The target was UPF0248 protein MJ1316 from Methanocaldococcus jannaschii: MGIFMLKEILNKIFWHPDYKREDFEVVILHRGAEENKKAISLDDVELKGNYLIYFDTYIPLHRILEIRNKKTGEILYKKK

The starting binder was an antibody Fv, numbered sequentially along each chain: VH: QVQLVQSGAEVKKPGASVKVSCKASGYTLTASISHWVRQAPGQGLEWMGRIFVNSNKKKYAPRLQDRVTMTRDTSTSTVYMELSSLRSEDTAVYYCARHEERGGKIEEVWGQGTTVTVSS VL: DVVMTQSPLSLPVTLGQPASISCKSSQSVIDYDGDQKLNWFQQRPGQSPRRLIYKGTKLDSGVPDRFSGSGSGTDFTLKISRVEAEDVGVYYCMQSIDPLATFGQGTRLEIK

All structures here were computed, and each effect on binding was a model's judgement of the interface rather than a measurement.

The site lay mainly along the target's strands and adjoining loops. Target Phe55 was surrounded by side chains from both antibody chains, while light-chain Tyr32 covered a patch including target His30, Tyr58 and Pro60. Salt bridges joined heavy-chain Lys59 to target Asp44, light-chain Lys37 to target Asp56, and light-chain Asp33 to target Arg63. Each trial altered the best design so far, the incumbent.

Trial 1 changed heavy-chain Lys57 to His and light-chain Leu100 to Thr. Predicted affinity turned out slightly higher, and both replacements were kept. The histidine rested against target Arg21, as the lysine had, while light-chain position 100 made no lasting contact either way. Removing a positive charge beside an arginine may have helped, though the two effects were not separated.

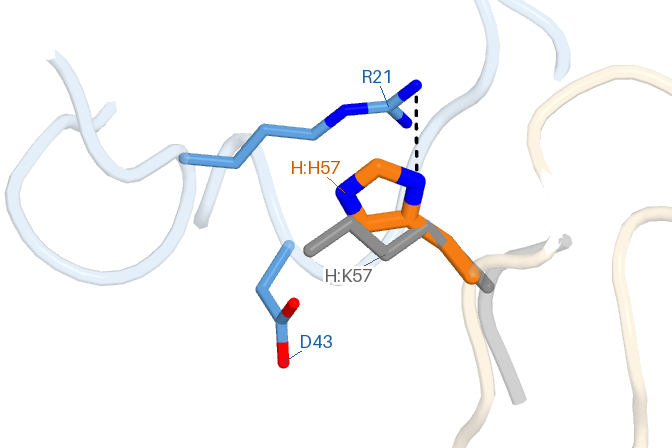
Heavy-chain Lys57 to His near target Arg21 and Asp43, with the old side chain gray, the new one orange and target residues blue. Dashes in these pictures mark polar contacts in a single prediction; the text counts only contacts that most of the models share.

Trial 2 changed light-chain Asp98 to Glu and Pro99 to Ala, both in CDR-L3. The interface was predicted to bind better, and this variant became the incumbent. Ala99 preserved the packing against target Asp44 and Tyr54 and added a backbone hydrogen bond to Tyr54, plausibly because alanine has the amide hydrogen that proline lacks. Glu98 only grazed the target. Light-chain Ile97 and heavy-chain Arg50 each gave up a hydrogen bond.

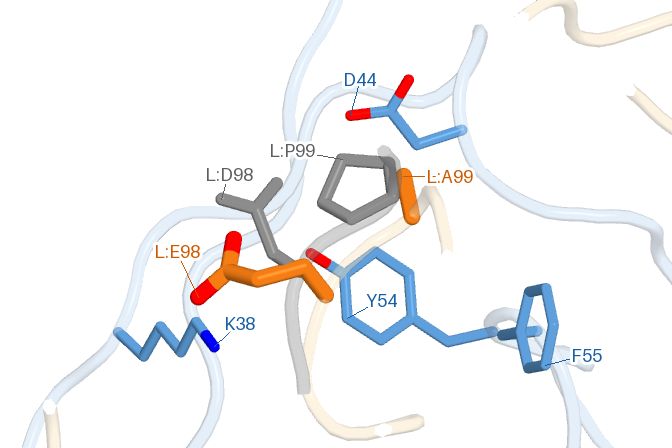
Light-chain Asp98 to Glu and Pro99 to Ala, with target Lys38, Asp44, Tyr54 and Phe55.

Trial 3 combined heavy-chain His57 to Asn with light-chain Lys37 to Asn and Ala99 to Pro. Computed binding strength seemed lower than the incumbent's. Neutral Asn37 still hydrogen-bonded to target Thr57 but could not continue the salt bridge to Asp56, and proline lost the contacts with target Tyr54. Either loss could have mattered. Asn57 stayed against target Arg21 without the histidine's hydrogen bond to it.

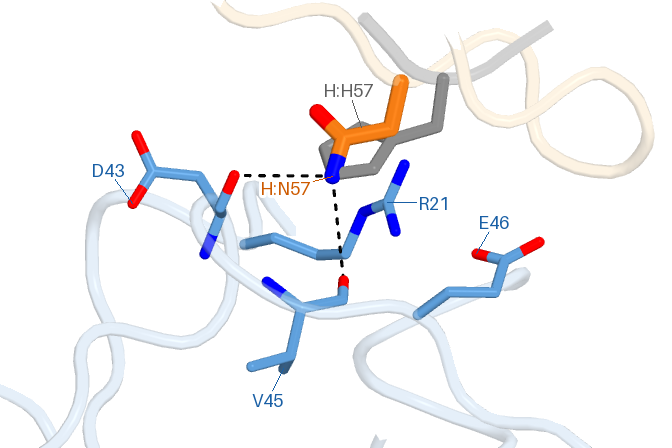
Heavy-chain His57 to Asn, with target Arg21, Asp43, Val45 and Glu46.

Trial 4 changed heavy-chain Asn54 to Phe and Glu101 to Leu. Predicted affinity was essentially unchanged, so the incumbent stayed. Phe54 reached target Trp15, and Leu101 settled against target Tyr58, which the glutamate had only brushed. The salt bridge from light-chain Asp33 to target Arg63 disappeared, perhaps offsetting the added hydrophobic contact.

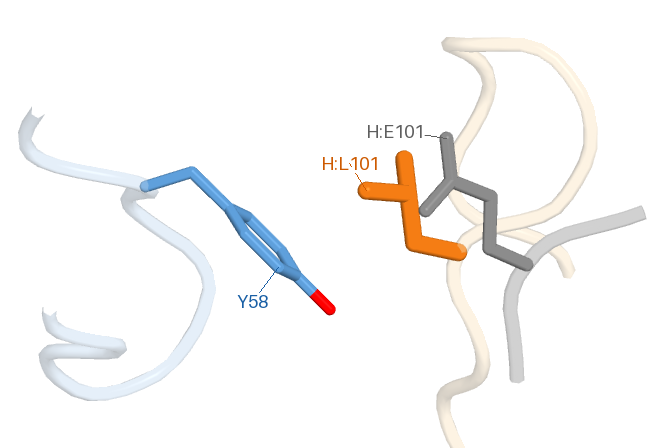
Heavy-chain Glu101 to Leu, with target Tyr58.

Trial 5 changed heavy-chain His99 to Phe and Ile106 to Leu, both in CDR-H3. The modelled interface bound about as well as before, and neither was kept. Both new side chains lay against target Asp56, and Leu106 retained the contact with target Tyr58. Nonpolar groups offer a carboxylate little, which may explain why closer packing brought no benefit.

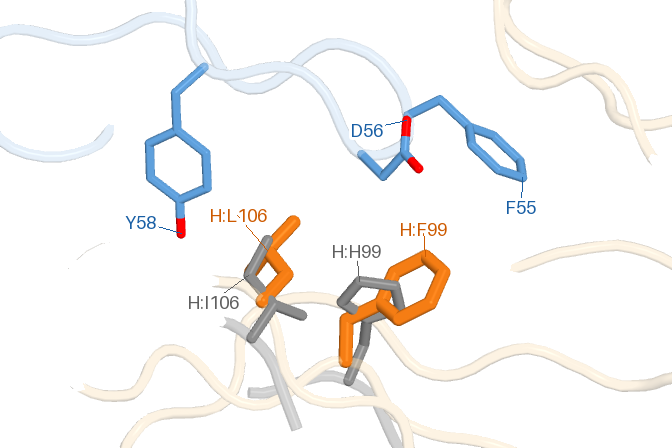
Heavy-chain His99 to Phe and Ile106 to Leu, with target Phe55, Asp56 and Tyr58.

Trial 6 changed heavy-chain His57 to Trp and light-chain Met94 to Ile. Predicted binding strength fell below the incumbent's. Tryptophan still lay against target Arg21 and Asp43 but lost the hydrogen bond to Arg21. Methionine had reached target Phe55, whereas the shorter, branched isoleucine did not. New salt bridges elsewhere apparently failed to compensate.

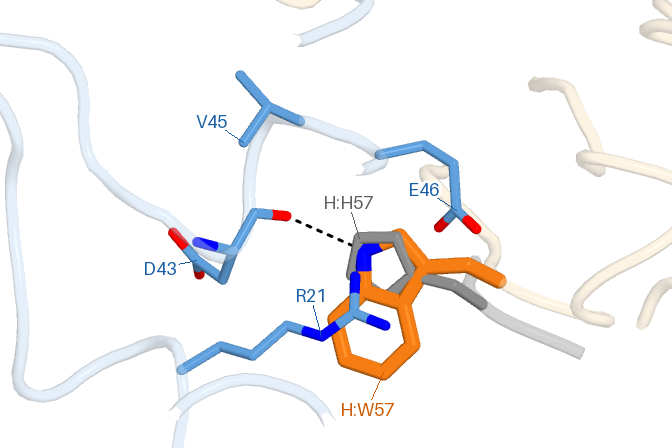
Heavy-chain His57 to Trp, with target Arg21, Asp43, Val45 and Glu46.

Trial 7 changed heavy-chain Asn54 to Phe, His99 to Phe and Gly104 to Arg. Computed affinity turned out about the same, leaving the incumbent in place. Phe54 again met target Trp15, Phe99 found no stable partner, and Arg104 skimmed target Tyr51 and Tyr58. As in trial 4, reaching Trp15 came with no net advantage.

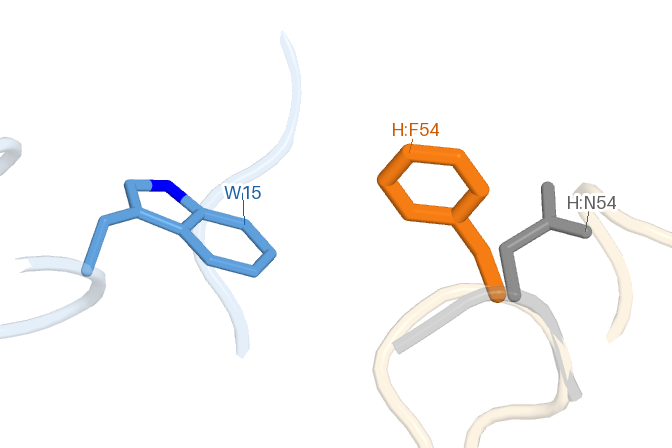
Heavy-chain Asn54 to Phe, with target Trp15.

Trial 8 changed heavy-chain His57 to Asn and light-chain Lys37 to Asn. The interface was predicted to bind worse, so this pair was unfavorable even without the proline of trial 3. Target Asp56 again lost both its salt bridge and its hydrogen bond from light-chain Ser96. Light-chain Ala99 also let go of target Tyr54, suggesting that the disturbance spread beyond the replaced residues.

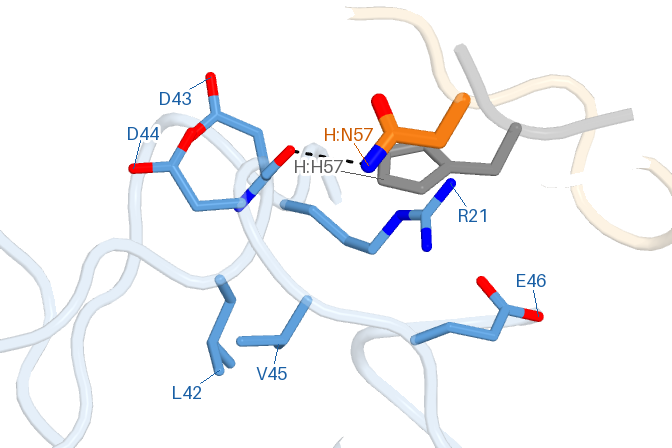
Heavy-chain His57 to Asn, with target Arg21 and Leu42 through Glu46.

Trial 9 changed heavy-chain Phe52 to Leu and light-chain Asp31 to Gln. Modelled binding strength seemed far lower than the incumbent's. Phe52 had leaned on target Glu46, while Asp31 had lightly touched target His30 and Thr57. The variant could not be placed reliably on the target, so its contacts offered no explanation. Loss of the broad aromatic face was one possible cause.

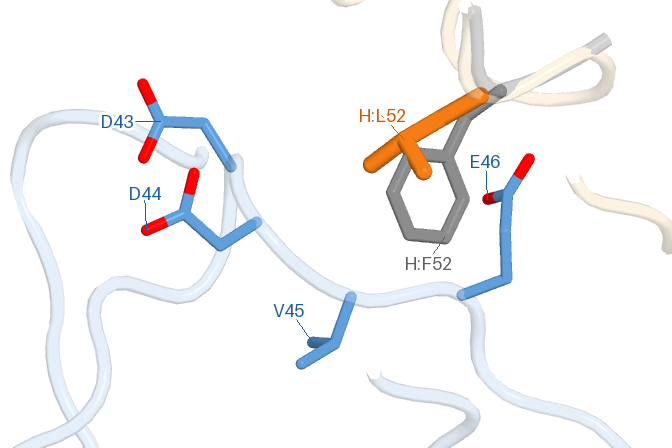
Heavy-chain Phe52 to Leu, with the old binder laid onto the new pose beside target Asp43 through Glu46.

Trial 10 changed heavy-chain His99 to Phe and light-chain Ala99 to Gly. Predicted affinity turned out lower. Glycine preserved the backbone hydrogen bond to target Tyr54 but, lacking a methyl group, lost the packing against Asp44 and Tyr54. The salt bridge to target Arg63 also went. The phenylalanine hardly met the target and had appeared in two neutral trials, making glycine the likelier cause.

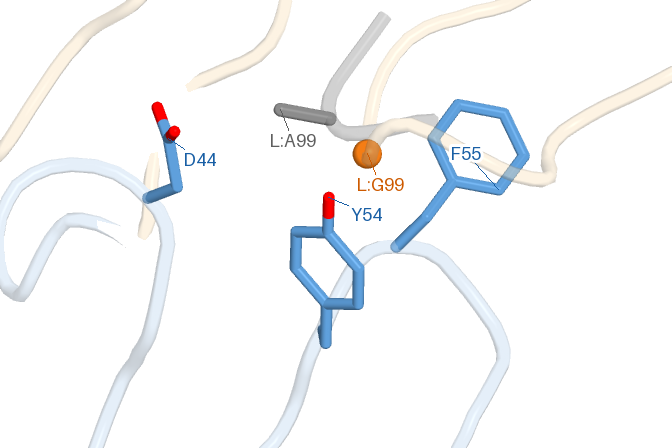
Light-chain Ala99 to Gly, with target Asp44, Tyr54 and Phe55.

Trial 11 combined heavy-chain Gly104 to Arg with light-chain Thr57 to Ser and Ala101 to Gly. The modelled interface bound better, and all three were carried forward. The contacts did not explain this. Neither Arg104 nor Ser57 engaged the target consistently, and Gly101 only brushed target Phe55, where alanine had packed. An indirect effect on loop shape was conceivable, but no single replacement could be credited.

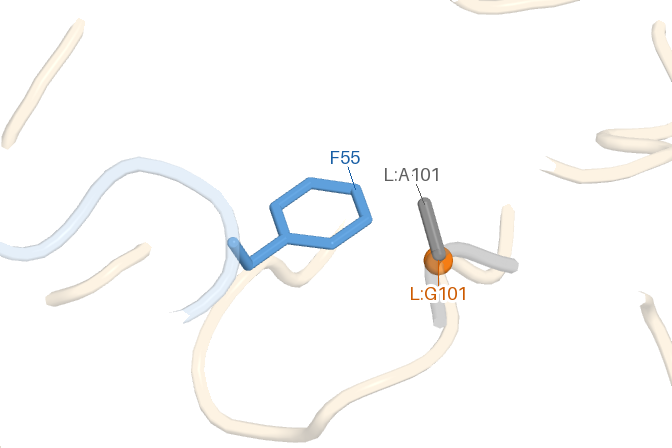
Light-chain Ala101 to Gly, with target Phe55.

Trial 12 combined heavy-chain His99 to Phe and Glu100 to Asp with light-chain Ile30 to Val. Computed binding strength seemed lower than the new incumbent's. Neither heavy-chain position held the target before or after. Val30 lacked the backbone hydrogen bond that isoleucine had made to target His30, suggesting that even conservative replacements could shift a backbone. Heavy-chain Ser55 also lost its backbone bond to target Glu46.

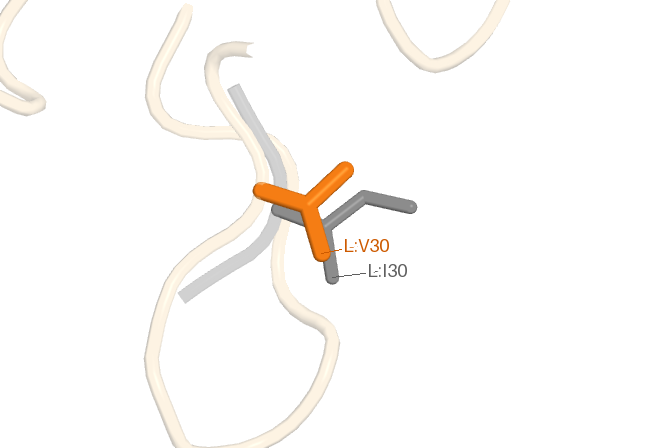
Light-chain Ile30 to Val, with no target residue close enough to be drawn.

Trial 13 applied heavy-chain His99 to Phe and Ile106 to Leu to this incumbent. Predicted affinity was essentially unchanged, and neither was kept. Leu106 again spanned target Asp56 and Tyr58, where isoleucine met only Tyr58, and Phe99 made no lasting contact. Either aliphatic side chain appeared to serve at position 106.

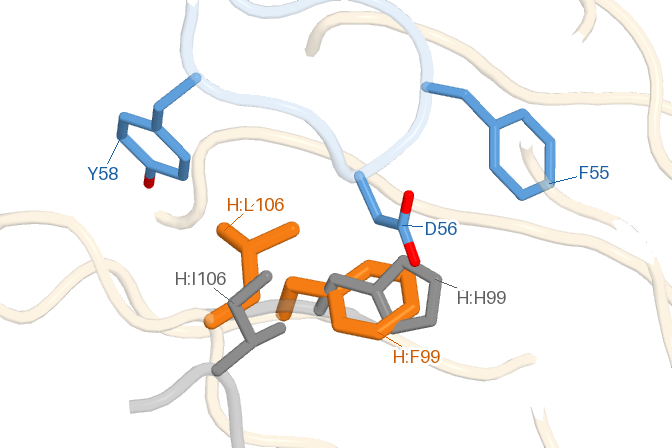
Heavy-chain His99 to Phe and Ile106 to Leu, with target Phe55, Asp56 and Tyr58.

Trial 14 changed heavy-chain Ala31 to Asp, His57 to Asn and Glu101 to Leu. The interface was predicted to bind much as before, and the incumbent stayed. Asp31 gained a salt bridge to target Lys48 as position 101 lost one, possibly an even exchange. Asn57 remained against target Arg21. Its apparent tolerance here pointed toward light-chain Lys37 to Asn as the costlier replacement in trials 3 and 8.

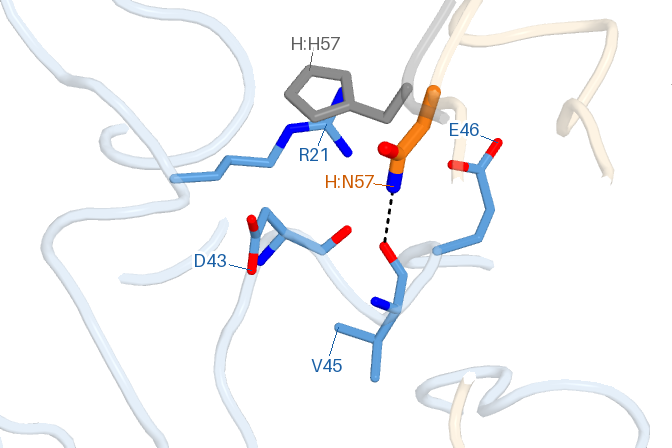
Heavy-chain His57 to Asn, with target Arg21, Asp43, Val45 and Glu46.

The best design overall came from trial 11: VH: QVQLVQSGAEVKKPGASVKVSCKASGYTLTASISHWVRQAPGQGLEWMGRIFVNSNHKKYAPRLQDRVTMTRDTSTSTVYMELSSLRSEDTAVYYCARHEERGRKIEEVWGQGTTVTVSS VL: DVVMTQSPLSLPVTLGQPASISCKSSQSVIDYDGDQKLNWFQQRPGQSPRRLIYKGSKLDSGVPDRFSGSGSGTDFTLKISRVEAEDVGVYYCMQSIEATGTFGQGTRLEIK

It carried heavy-chain His57 and Arg104 and light-chain Ser57, Glu98, Ala99, Thr100 and Gly101. It was predicted to bind far better than the starting design, with moderate confidence in the modelled interface.

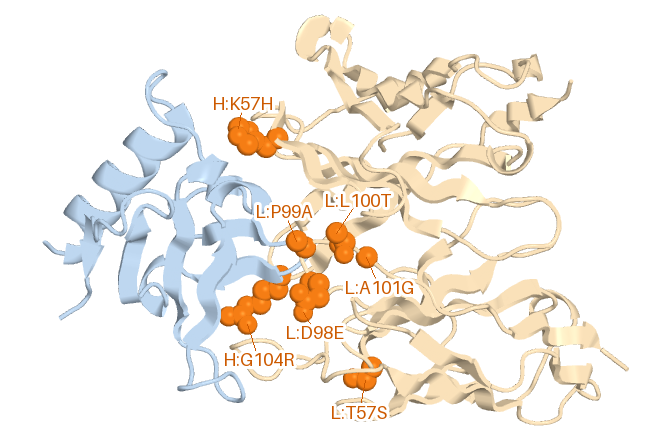
The final complex, with the target pale blue, the binder pale orange and side chains that differed from the start as orange spheres.

The predictions favored a binder that enclosed target Phe55 with heavy-chain His35 and Trp47 and light-chain Met94 and Ser96, and that offered aromatic faces at light-chain Tyr32 and heavy-chain Phe52. Complementary charges completed the site: light-chain Lys37 and Asp33 met target Asp56 and Arg63, while heavy-chain Lys59 and Glu101 met target Asp44 and Lys48. Light-chain position 99 seemed best served by alanine, with both a backbone donor and a methyl group, and histidine suited heavy-chain position 57.

Because replacements always came in groups, individual liabilities remained inferences. The predictions argued against proline or glycine at light-chain position 99, removing the charge of light-chain Lys37, and shortening light-chain Met94, light-chain Ile30 or heavy-chain Phe52. They favored preserving these contacts over adding hydrophobic surface at the rim.